# An antibody Fv against the small subunit of exodeoxyribonuclease 7

The target was the exodeoxyribonuclease 7 small subunit from Pseudomonadota: MSENLANLSFEQALQELEALVRRLEEGRLPLEEAISAYERGVALRSHCHAKLQAAKLKVDQIVLKANGESSLKPFDSAG

The starting design was an antibody Fv, with heavy and light variable domains: VH: QITLKESGPTLVKPTQTLTLTCTFSGFSLSDTSIRISWIRQPPGKALEWLALISSAGNVYNNPSLKSRLTVTKDTSKNQVVLTMTNMDPVDTATYYCARGIPLPEFAYWGQGTLVTVSS VL: DIQMTQSPSSLSTSVGDRVTITCRASQGIRESLAWYQQKPGKAPKLLIYEAYILHSGVASRFSGSGSGTDFTFTISSLQPEDVATYFCQQDYSYPFTFGQGTKLEIK

Computed backbone of the complex, before any changes:
């Protein structure tokens, strides 16, 4: 699970996930290989999700900082 | 670090049986996604996939060579063994083992070992 | 068996040039195609898998495209270290098969 995932960008992980899903949908993999592909797909999905959550958290921090800055130092009170 | 290394005889006489061992490190065949392939390349010619063995022990062979090939694994020794019967001068090639998962299939290769079949 | 046919068989061009190599499968293989680089006396090195996905650590000047039966491998600007033989491989069905390769040289 953690072998190569730490080094994958969101875009790379998504590309690999999409390719694995396509292979699973084709039904050409033997059962053991389909299970292994599914397990890696779950790991890739979790990795993509974590990357999206990290991005959302950073955006939320920017919004909170802007709102907090507004509350603490109202523009008109200084001026 | 993932490494693979082929070992075995470099000279074999016609009709003899070739046995090659792939010894690897940095991973274990207890990981269900991993499989080891044997691939050969005659001098100056295209690569030819011979066989693969999955972590579960299932073997898939090139049909053109099926009757001559046996692939086994020893998970505790981190080894996969290829046995090829009735060697012929046309079987002279560099033999590689390679590791992958279904996607990508051959991401890591050993350095290869040249096997010459000659009287 | 699925036959993989590469063209050209050899190519000589200049540093900085764009290089294009093609691979044709004898039947549809969707995107199940990989590209490898092999230098004399060395094992193959995976560059691209699933037709277009760049393998980790591979330079961005390498790219691949195609689906079905017709596939293209491109080096956007040839570097001296790219002198090698390049070949495609399908992993759509057993037995896995390889193209015979394209030998790339610098003029």
């Amino acid at each position: 699970m953690s072998e190569n995932l730490a080094n994958l960008s969101f875009e790379q992980a998504l590309q690999e996930l999409e390719a694995l899903v396509r292979r699973l949908e084709e039904g050409r993999l033997p059962l053991e290989e389909a299970i292994s592909a599914y397990e890696r797909g779950v790991a890739l999905r979790s990795h993509c999700h974590a990357k999206l959550q990290a991005a959302k958290l950073k955006v939320d921090q920017i919004v909170l900082k802007a709102n907090g800055e507004s509350s603490l130092k109202p523009f008109d009170s200084a001026g | 670090q993932i490494t693979l290394k082929e070992s075995g005889p470099t000279l074999v006489k016609p009709t003899q049986t070739l046995t090659l061992t792939c010894t690897f490190s940095g991973f274990s065949l207890s990981d269900t996604s991993i499989r080891i392939s044997w691939i050969r390349q005659p001098p100056g010619k295209a690569l030819e996939w011979l066989a693969l063995i999955s972590s579960a022990g299932n073997v898939y062979n090139n049909p053109s060579l099926k009757s001559r090939l046996t692939v086994t694994k020893d998970t505790s020794k981190n080894q996969v063994v290829l046995t090829m019967t009735n060697m012929d001068p046309v079987d002279t090639a560099t033999y590689y083992c390679a590791r992958g998962i279904p996607l990508p299939e051959f991401a890591y290769w050993g350095q290869g070992t040249l096997v010459t079949v000659s009287s | 068996d699925i036959q993989m046919t590469q063209s050209p068989s050899s190519l000589s061009t200049s540093v900085g040039d764009r290089v294009t190599i093609t691979c044709r499968a004898s039947q549809g293989i969707r995107e199940s195609l990989a590209w490898y680089q092999q230098k004399p006396g060395k094992a193959p090195k995976l560059l691209i898998y699933e037709a277009y996905i760049l393998h980790s650590g591979v330079a961005s000047r390498f790219s691949g495209s195609g689906s079905g039966t017709d596939f293209t491998f491109t080096i956007s600007s040839l570097q001296p270290e790219d002198v090698a033989t390049y070949f495609c491989q399908q992993d759509y069905s057993y037995p896995f098969t390889f193209g015979q390769g394209t030998k790339l040289e610098i003029k």

The site was mostly helical. One stretch ran through Q15, E16, A19, L20, R22, R23 and E26, a loop carried R28, L29 and P30, and the next helix presented E32, E33, S36, A37, E39 and R40. Near the N-terminus lay E3.

Target residues appear without a prefix, while binder residues carry H: for the heavy chain or L: for the light chain, numbered sequentially along each rather than by an antibody scheme. Every complex was a computed model, and every outcome a prediction rather than a measurement. Each step made one or two swaps in the working design, the best so far, and was judged against it.

## The heavy-chain loops and the acidic patch

Step 1 made the swaps H:T32→N / L:Y92→V, in CDR-H1 and CDR-L3. The starting design had no reliable placement on the target, so neither old residue had assignable contacts. The result was a predicted loss. The variant could not be placed either, leaving no structural explanation.

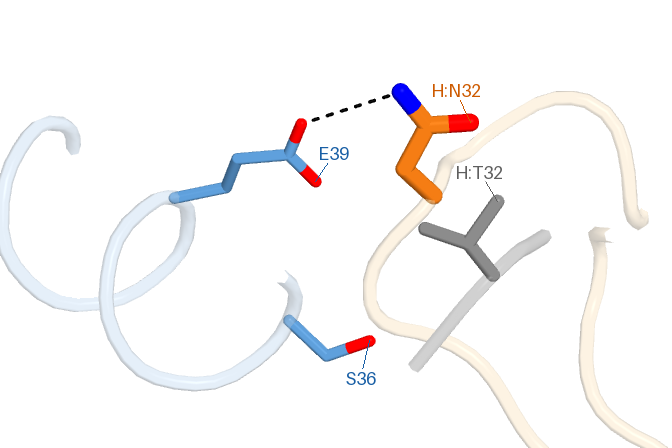
H:T32→N is shown with target S36 and E39, the old side chain in gray, the new one in orange and target residues in blue. The close-ups each come from a single predicted structure, whose polar contacts are dashed; the description keeps to bonds found in a majority of the models.

Step 2 tried H:S54→K in CDR-H2, replacing a small polar residue, its partners unknown, with a long positive one. A predicted loss followed. The binding geometry stayed uncertain, and the starting sequence remained the working design.

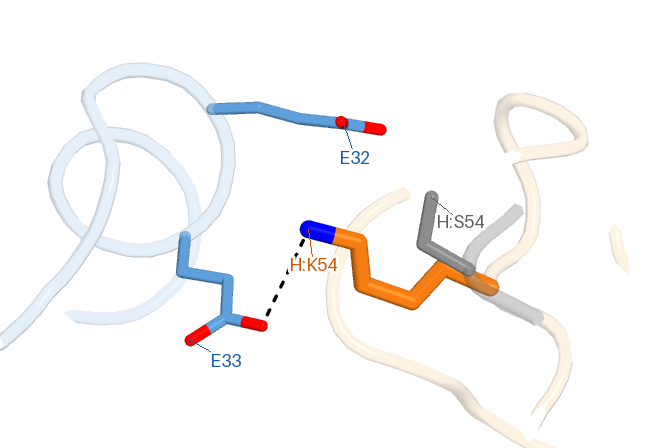
H:S54→K is shown with target E32 and E33.

Step 3 introduced H:P102→V in CDR-H3, where the proline likewise had no defined contacts. It brought a large predicted gain and was carried forward. The Fv now took up a credible position, with the valine against target E33. Replacing proline restores a backbone NH and frees the backbone to rotate, which may have let the loop fit the site.

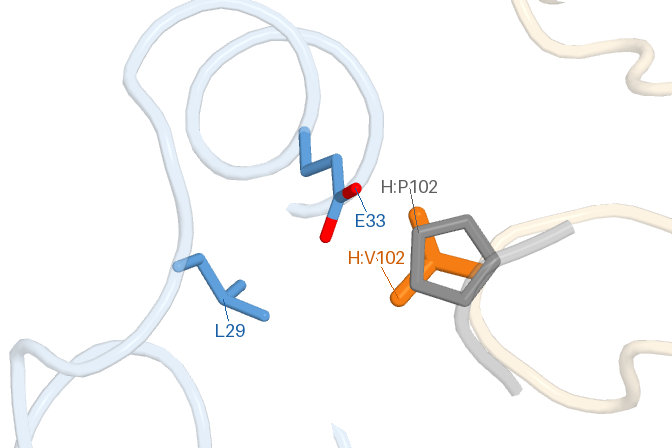
H:P102→V is shown with target L29 and E33.

Step 4 combined H:S54→H / L:Y52→H. The serine had hydrogen-bonded to E32, while the CDR-L2 tyrosine had rested on Q15 and hydrogen-bonded to R22. The predicted loss was large. H:H54 lay against E32 and bonded to S36 instead, and L:H52 only grazed Q15. Although H:L103 picked up R23, both original hydrogen bonds were gone, and either could have mattered.

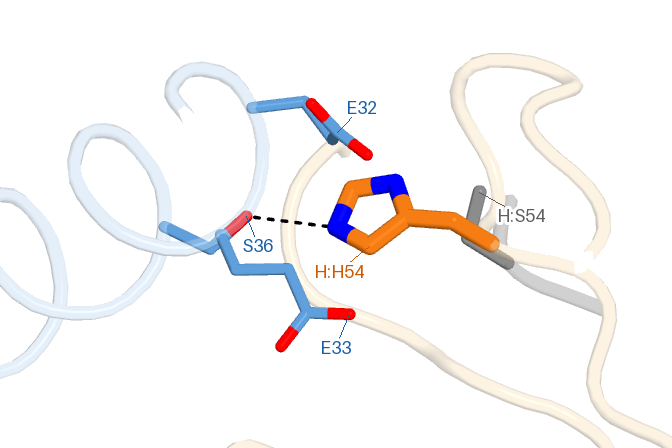
H:S54→H is shown with target E32, E33 and S36.

Step 5 paired H:Y60→R / L:E31→Q. The CDR-H2 tyrosine had packed against P30, and the CDR-L1 glutamate had formed a salt bridge with R22. The prediction was essentially unchanged, and neither swap was kept. H:R60 made a salt bridge with E33, while L:Q31 held R22 through a hydrogen bond. An ion pair gained in one place may have offset what was surrendered elsewhere.

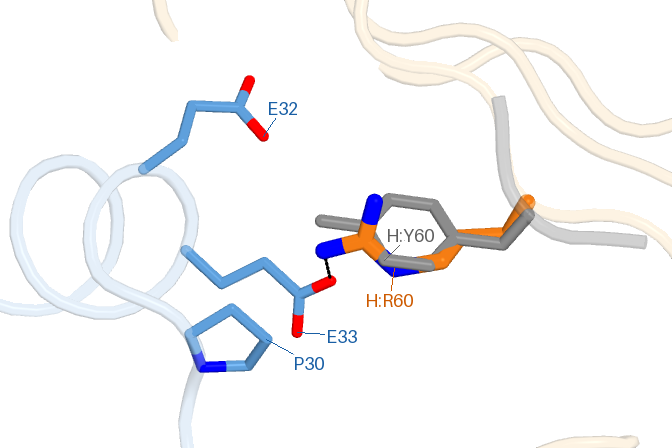
H:Y60→R is shown with target P30, E32 and E33.

## CDR-L3 and its heavy-chain neighbors

Step 6 tested L:Y92→W alone, at a tyrosine that had hydrogen-bonded to E26 and leaned on R28. This gave a predicted loss. The tryptophan packed against both residues and made a backbone hydrogen bond with R28, and H:V102 reached L29. The bond to E26 disappeared, and the larger ring may have fitted less comfortably despite the added contacts.

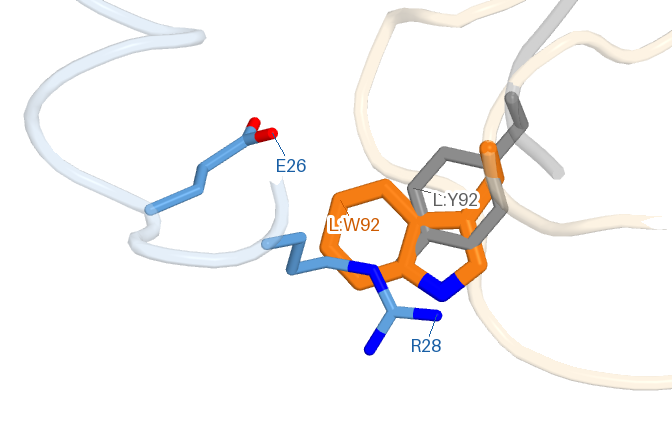
L:Y92→W is shown with target E26 and R28.

Step 7 made two conservative swaps, H:L103→I / L:D91→E. The leucine had sat on the hydrophobic pair A19 and L20, and the aspartate had formed a salt bridge with R23. A large predicted loss resulted, and the Fv could no longer be placed reliably. Moving a branch point or adding a methylene may have spoiled a close fit, though the step could not show which was responsible.

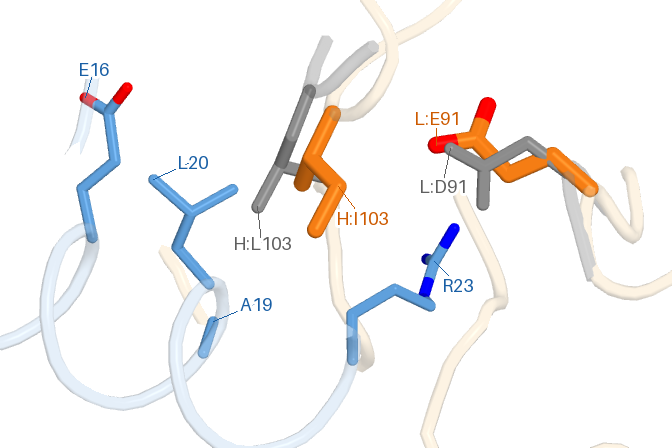
H:L103→I / L:D91→E is shown with target E16, A19, L20 and R23.

Step 8 put two acids into CDR-H2 with H:G57→D / H:N58→D. The glycine had lacked a consistent partner, whereas the asparagine had packed against E32 and hydrogen-bonded to it. The pair produced a predicted loss. Neither aspartate held the target, although H:Y60 gained a hydrogen bond to E33. A carboxylate cannot donate a hydrogen bond as an amide can, and E32 and E33 probably repelled the added charge.

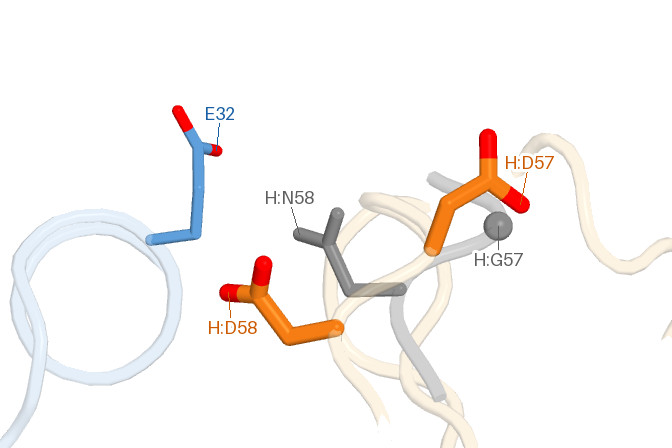
H:G57→D / H:N58→D is shown with target E32.

Step 9 applied L:S93→Y to a CDR-L3 serine that had only brushed R28. The outcome was a large predicted loss. The tyrosine packed against R28, so the contacts alone did not explain the result. One possibility was that the loop accommodated a bulky ring poorly.

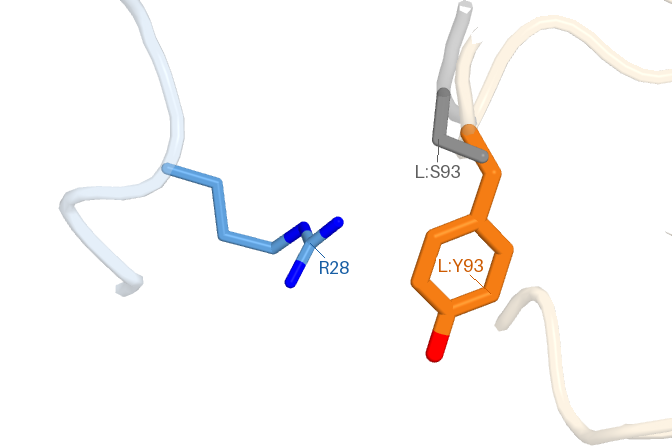
L:S93→Y is shown with target R28.

## The charged faces of the helices

Step 10 joined H:I101→D / L:E31→Y. The CDR-H3 isoleucine had lain against R40, and the glutamate had paired with R22. Together the swaps gave a predicted loss. H:D101 hydrogen-bonded to S2 rather than pairing with R40, and L:Y31 packed against R22. H:V102 and H:L103 gained packing, but H:N58 stopped packing against E32, and the hydrogen bonds from L:Y49 to E16 and L:Y94 to E33 vanished. The interface seemed to have shifted, with neither swap isolated as the cause.

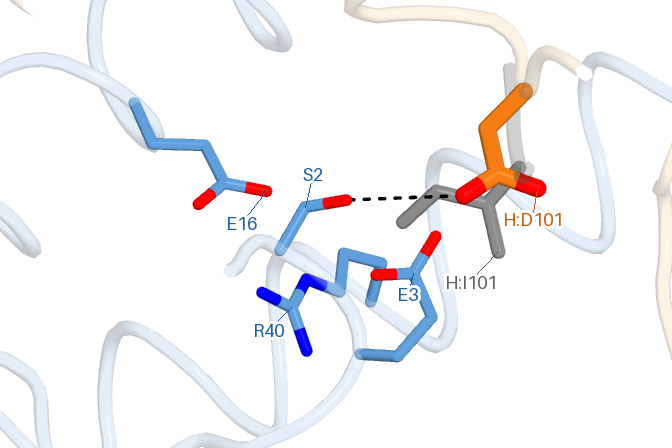
H:I101→D is shown with target S2, E3, E16 and R40.

Step 11 made the framework swap L:Y49→R, at a tyrosine that had hydrogen-bonded to E16. It led to a predicted loss. Despite its opposite charge, the arginine hardly met E16. H:V102 moved from E33 to S36 and A37, H:R35 bonded to S36, and the packing of H:L103 on A19 and L:Y52 on Q15 was lost. The tyrosine may have helped keep the surrounding loops in register.

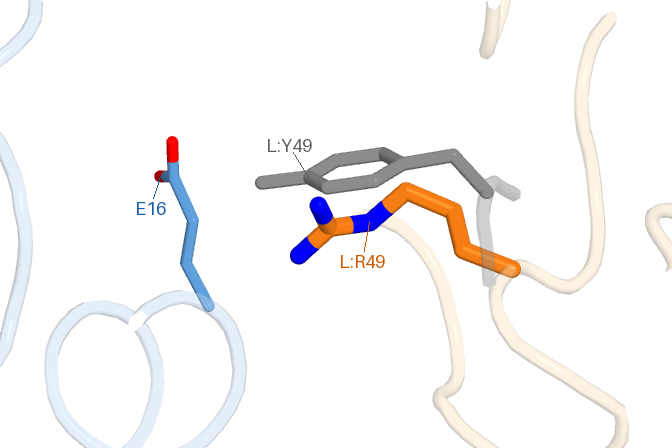
L:Y49→R is shown with target E16.

Step 12 tested H:R35→I in CDR-H1, where the arginine had both packed against E33 and formed a salt bridge with it. This single swap caused a large predicted loss. With isoleucine there, the complex had no dependable geometry, suggesting that the long, positive side chain had anchored the Fv to the acidic patch.

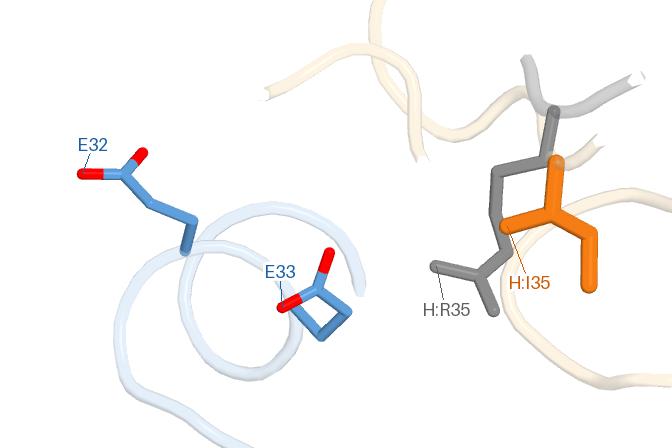
H:R35→I is shown with target E32 and E33.

Step 13 combined H:T32→S / L:E31→Y. The threonine had skimmed S36 and E39, and the glutamate still had its salt bridge to R22. The result was a predicted gain, and both swaps entered the working design. H:S32 lightly touched E39, L:Y31 packed against R22, and L:Y92 added a hydrogen bond to R28. Aromatic rings can lie favorably against arginine, which may have helped, but the serine's share could not be separated. Since L:Y31 also appeared in step 10, H:D101 became the likelier cause of that loss.

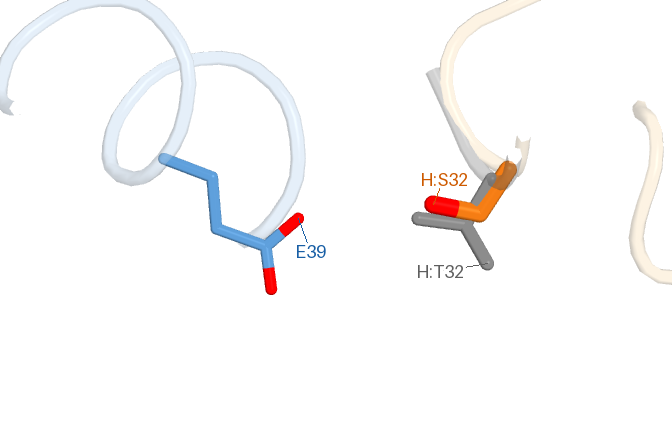
H:T32→S is shown with target E39.

Step 14 tried H:F27→Y / L:E50→D. The phenylalanine had made no lasting target contact, while the CDR-L2 glutamate had rested on A19 and bridged to both R22 and R23. A predicted loss followed. H:Y27 stayed off the target and L:D50 kept the same partners. Elsewhere, H:V102 gained L29, but H:N58 and H:Y60 lost contacts with E32, and L:Y94 lost packing against E33. The shorter acid may have tugged the Fv out of place, or the tyrosine may have altered CDR-H1.

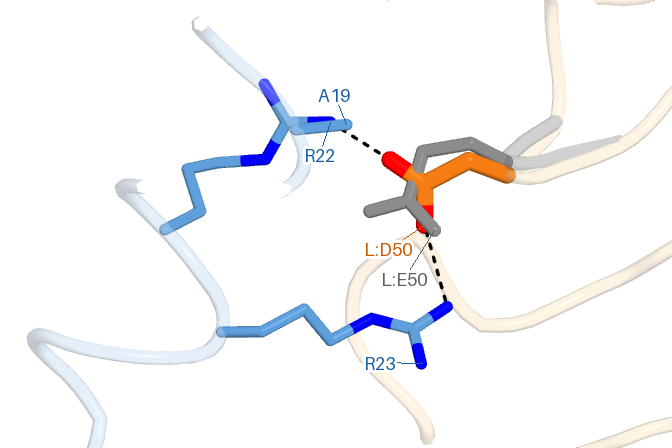
L:E50→D is shown with target A19, R22 and R23.

## The rim of the site

Step 15 introduced H:A56→R in CDR-H2, where the alanine had just reached E32. The prediction barely moved, so the alanine stayed. The arginine made glancing contacts with E32, I35 and E39 but formed no salt bridge. Merely placing a positive charge near acids was apparently not enough.

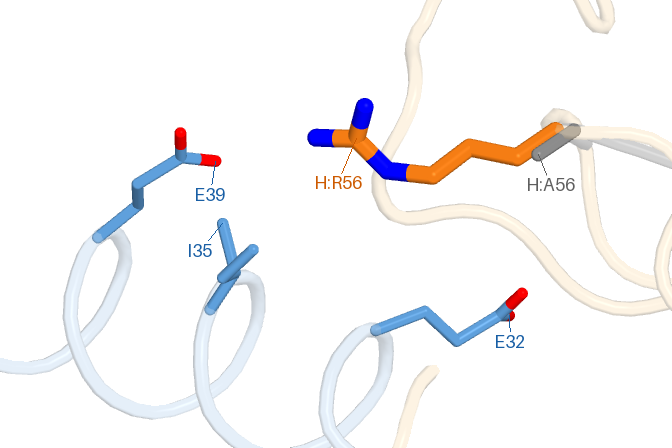
H:A56→R is shown with target E32, I35 and E39.

Step 16 made H:P104→K in CDR-H3, at a proline without a steady target partner. It yielded a predicted gain and was kept. The lysine formed a salt bridge with E16, although it also approached the like-charged R40. H:L103 added packing against R23 and H:Y108 hydrogen-bonded to E3, while L:Y94 lost packing against E33. The new ion pair, perhaps helped by a freer backbone, seemed to outweigh the repulsion.

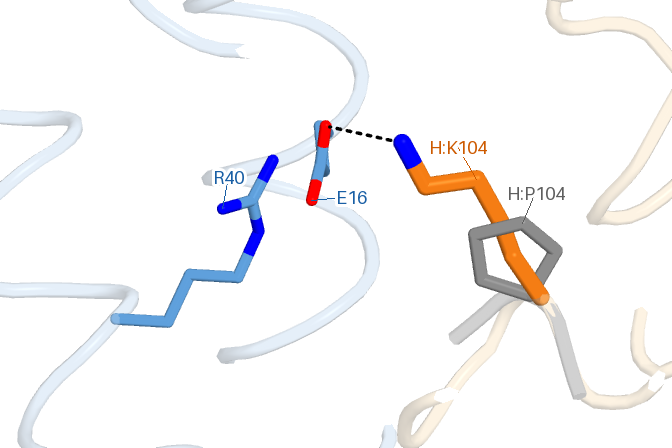
H:P104→K is shown with target E16 and R40.

Step 17 tested L:Y92→N, at the tyrosine that had bonded to E26 and lain against R28. There was no clear predicted gain or loss, and the tyrosine was retained. The asparagine hydrogen-bonded to R28, including through the backbone, and L:R30 packed against R28 despite their like charges. H:K104 gained a salt bridge to E3 as H:Y108 lost its bond there. The tyrosine's bond to E26 thus looked replaceable, making bulk the more plausible problem with tryptophan in step 6.

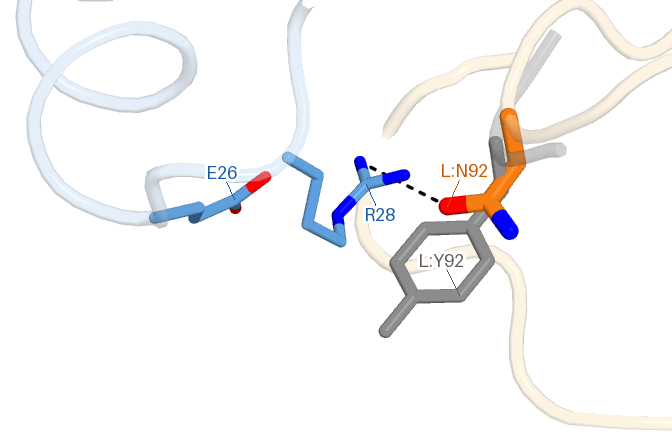
L:Y92→N is shown with target E26 and R28.

Step 18 applied H:S32→G to a serine that, in the current model, had grazed S36 and E39. The predicted outcome was neutral, and the serine stayed. The glycine made faint contact with S36, and H:Y108 lost its bond to E3. The serine hydroxyl therefore seemed to contribute little.

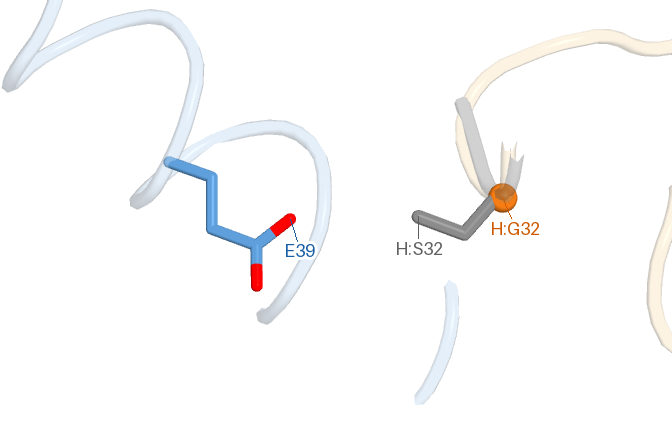
H:S32→G is shown with target E39.

## The whole interface

The best design emerged from step 16 and carried H:T32→S / H:P102→V / H:P104→K / L:E31→Y. It represented a large predicted gain over the start, though confidence in its modeled interface was only moderate.

Its sequence was: VH: QITLKESGPTLVKPTQTLTLTCTFSGFSLSDSSIRISWIRQPPGKALEWLALISSAGNVYNNPSLKSRLTVTKDTSKNQVVLTMTNMDPVDTATYYCARGIVLKEFAYWGQGTLVTVSS VL: DIQMTQSPSSLSTSVGDRVTITCRASQGIRYSLAWYQQKPGKAPKLLIYEAYILHSGVASRFSGSGSGTDFTFTISSLQPEDVATYFCQQDYSYPFTFGQGTKLEIK

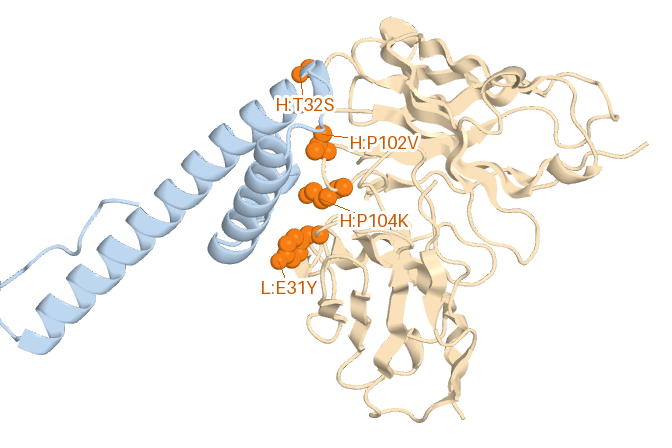
The whole final complex is shown with the target in pale blue, the binder in pale orange and the side chains that differ from the start as orange spheres.

The predictions favored a hydrophobic run in CDR-H3, with H:I101 against R40, H:V102 against L29 and E33, and H:L103 against A19, L20 and R23. They preferred valine to proline at H:102, and a lysine reaching E16 to proline at H:104. The framework tyrosine L:Y49 served E16 better than arginine did.

At the acidic patch, they favored positive charge and hydrogen-bond donors: H:R35 paired with E33, L:Y94 bonded to it, and the compact H:S54 and H:N58 bonded to E32. Around R22 and R23, they favored the acids L:E50 and L:D91 together with the rings of L:Y31 and L:Y52. L:R30 paired with E26, while L:92 accepted tyrosine or asparagine, and H:32 serine or glycine.

The predictions argued against removing H:R35 or adding bulk at L:92 or L:93. Less directly, they also disfavored larger residues at H:54, new acids at H:57, H:58 or H:101, and even conservative changes of shape among the residues facing A19, L20 and R23. Extra contacts or a nearby opposite charge did not by themselves bring a predicted gain.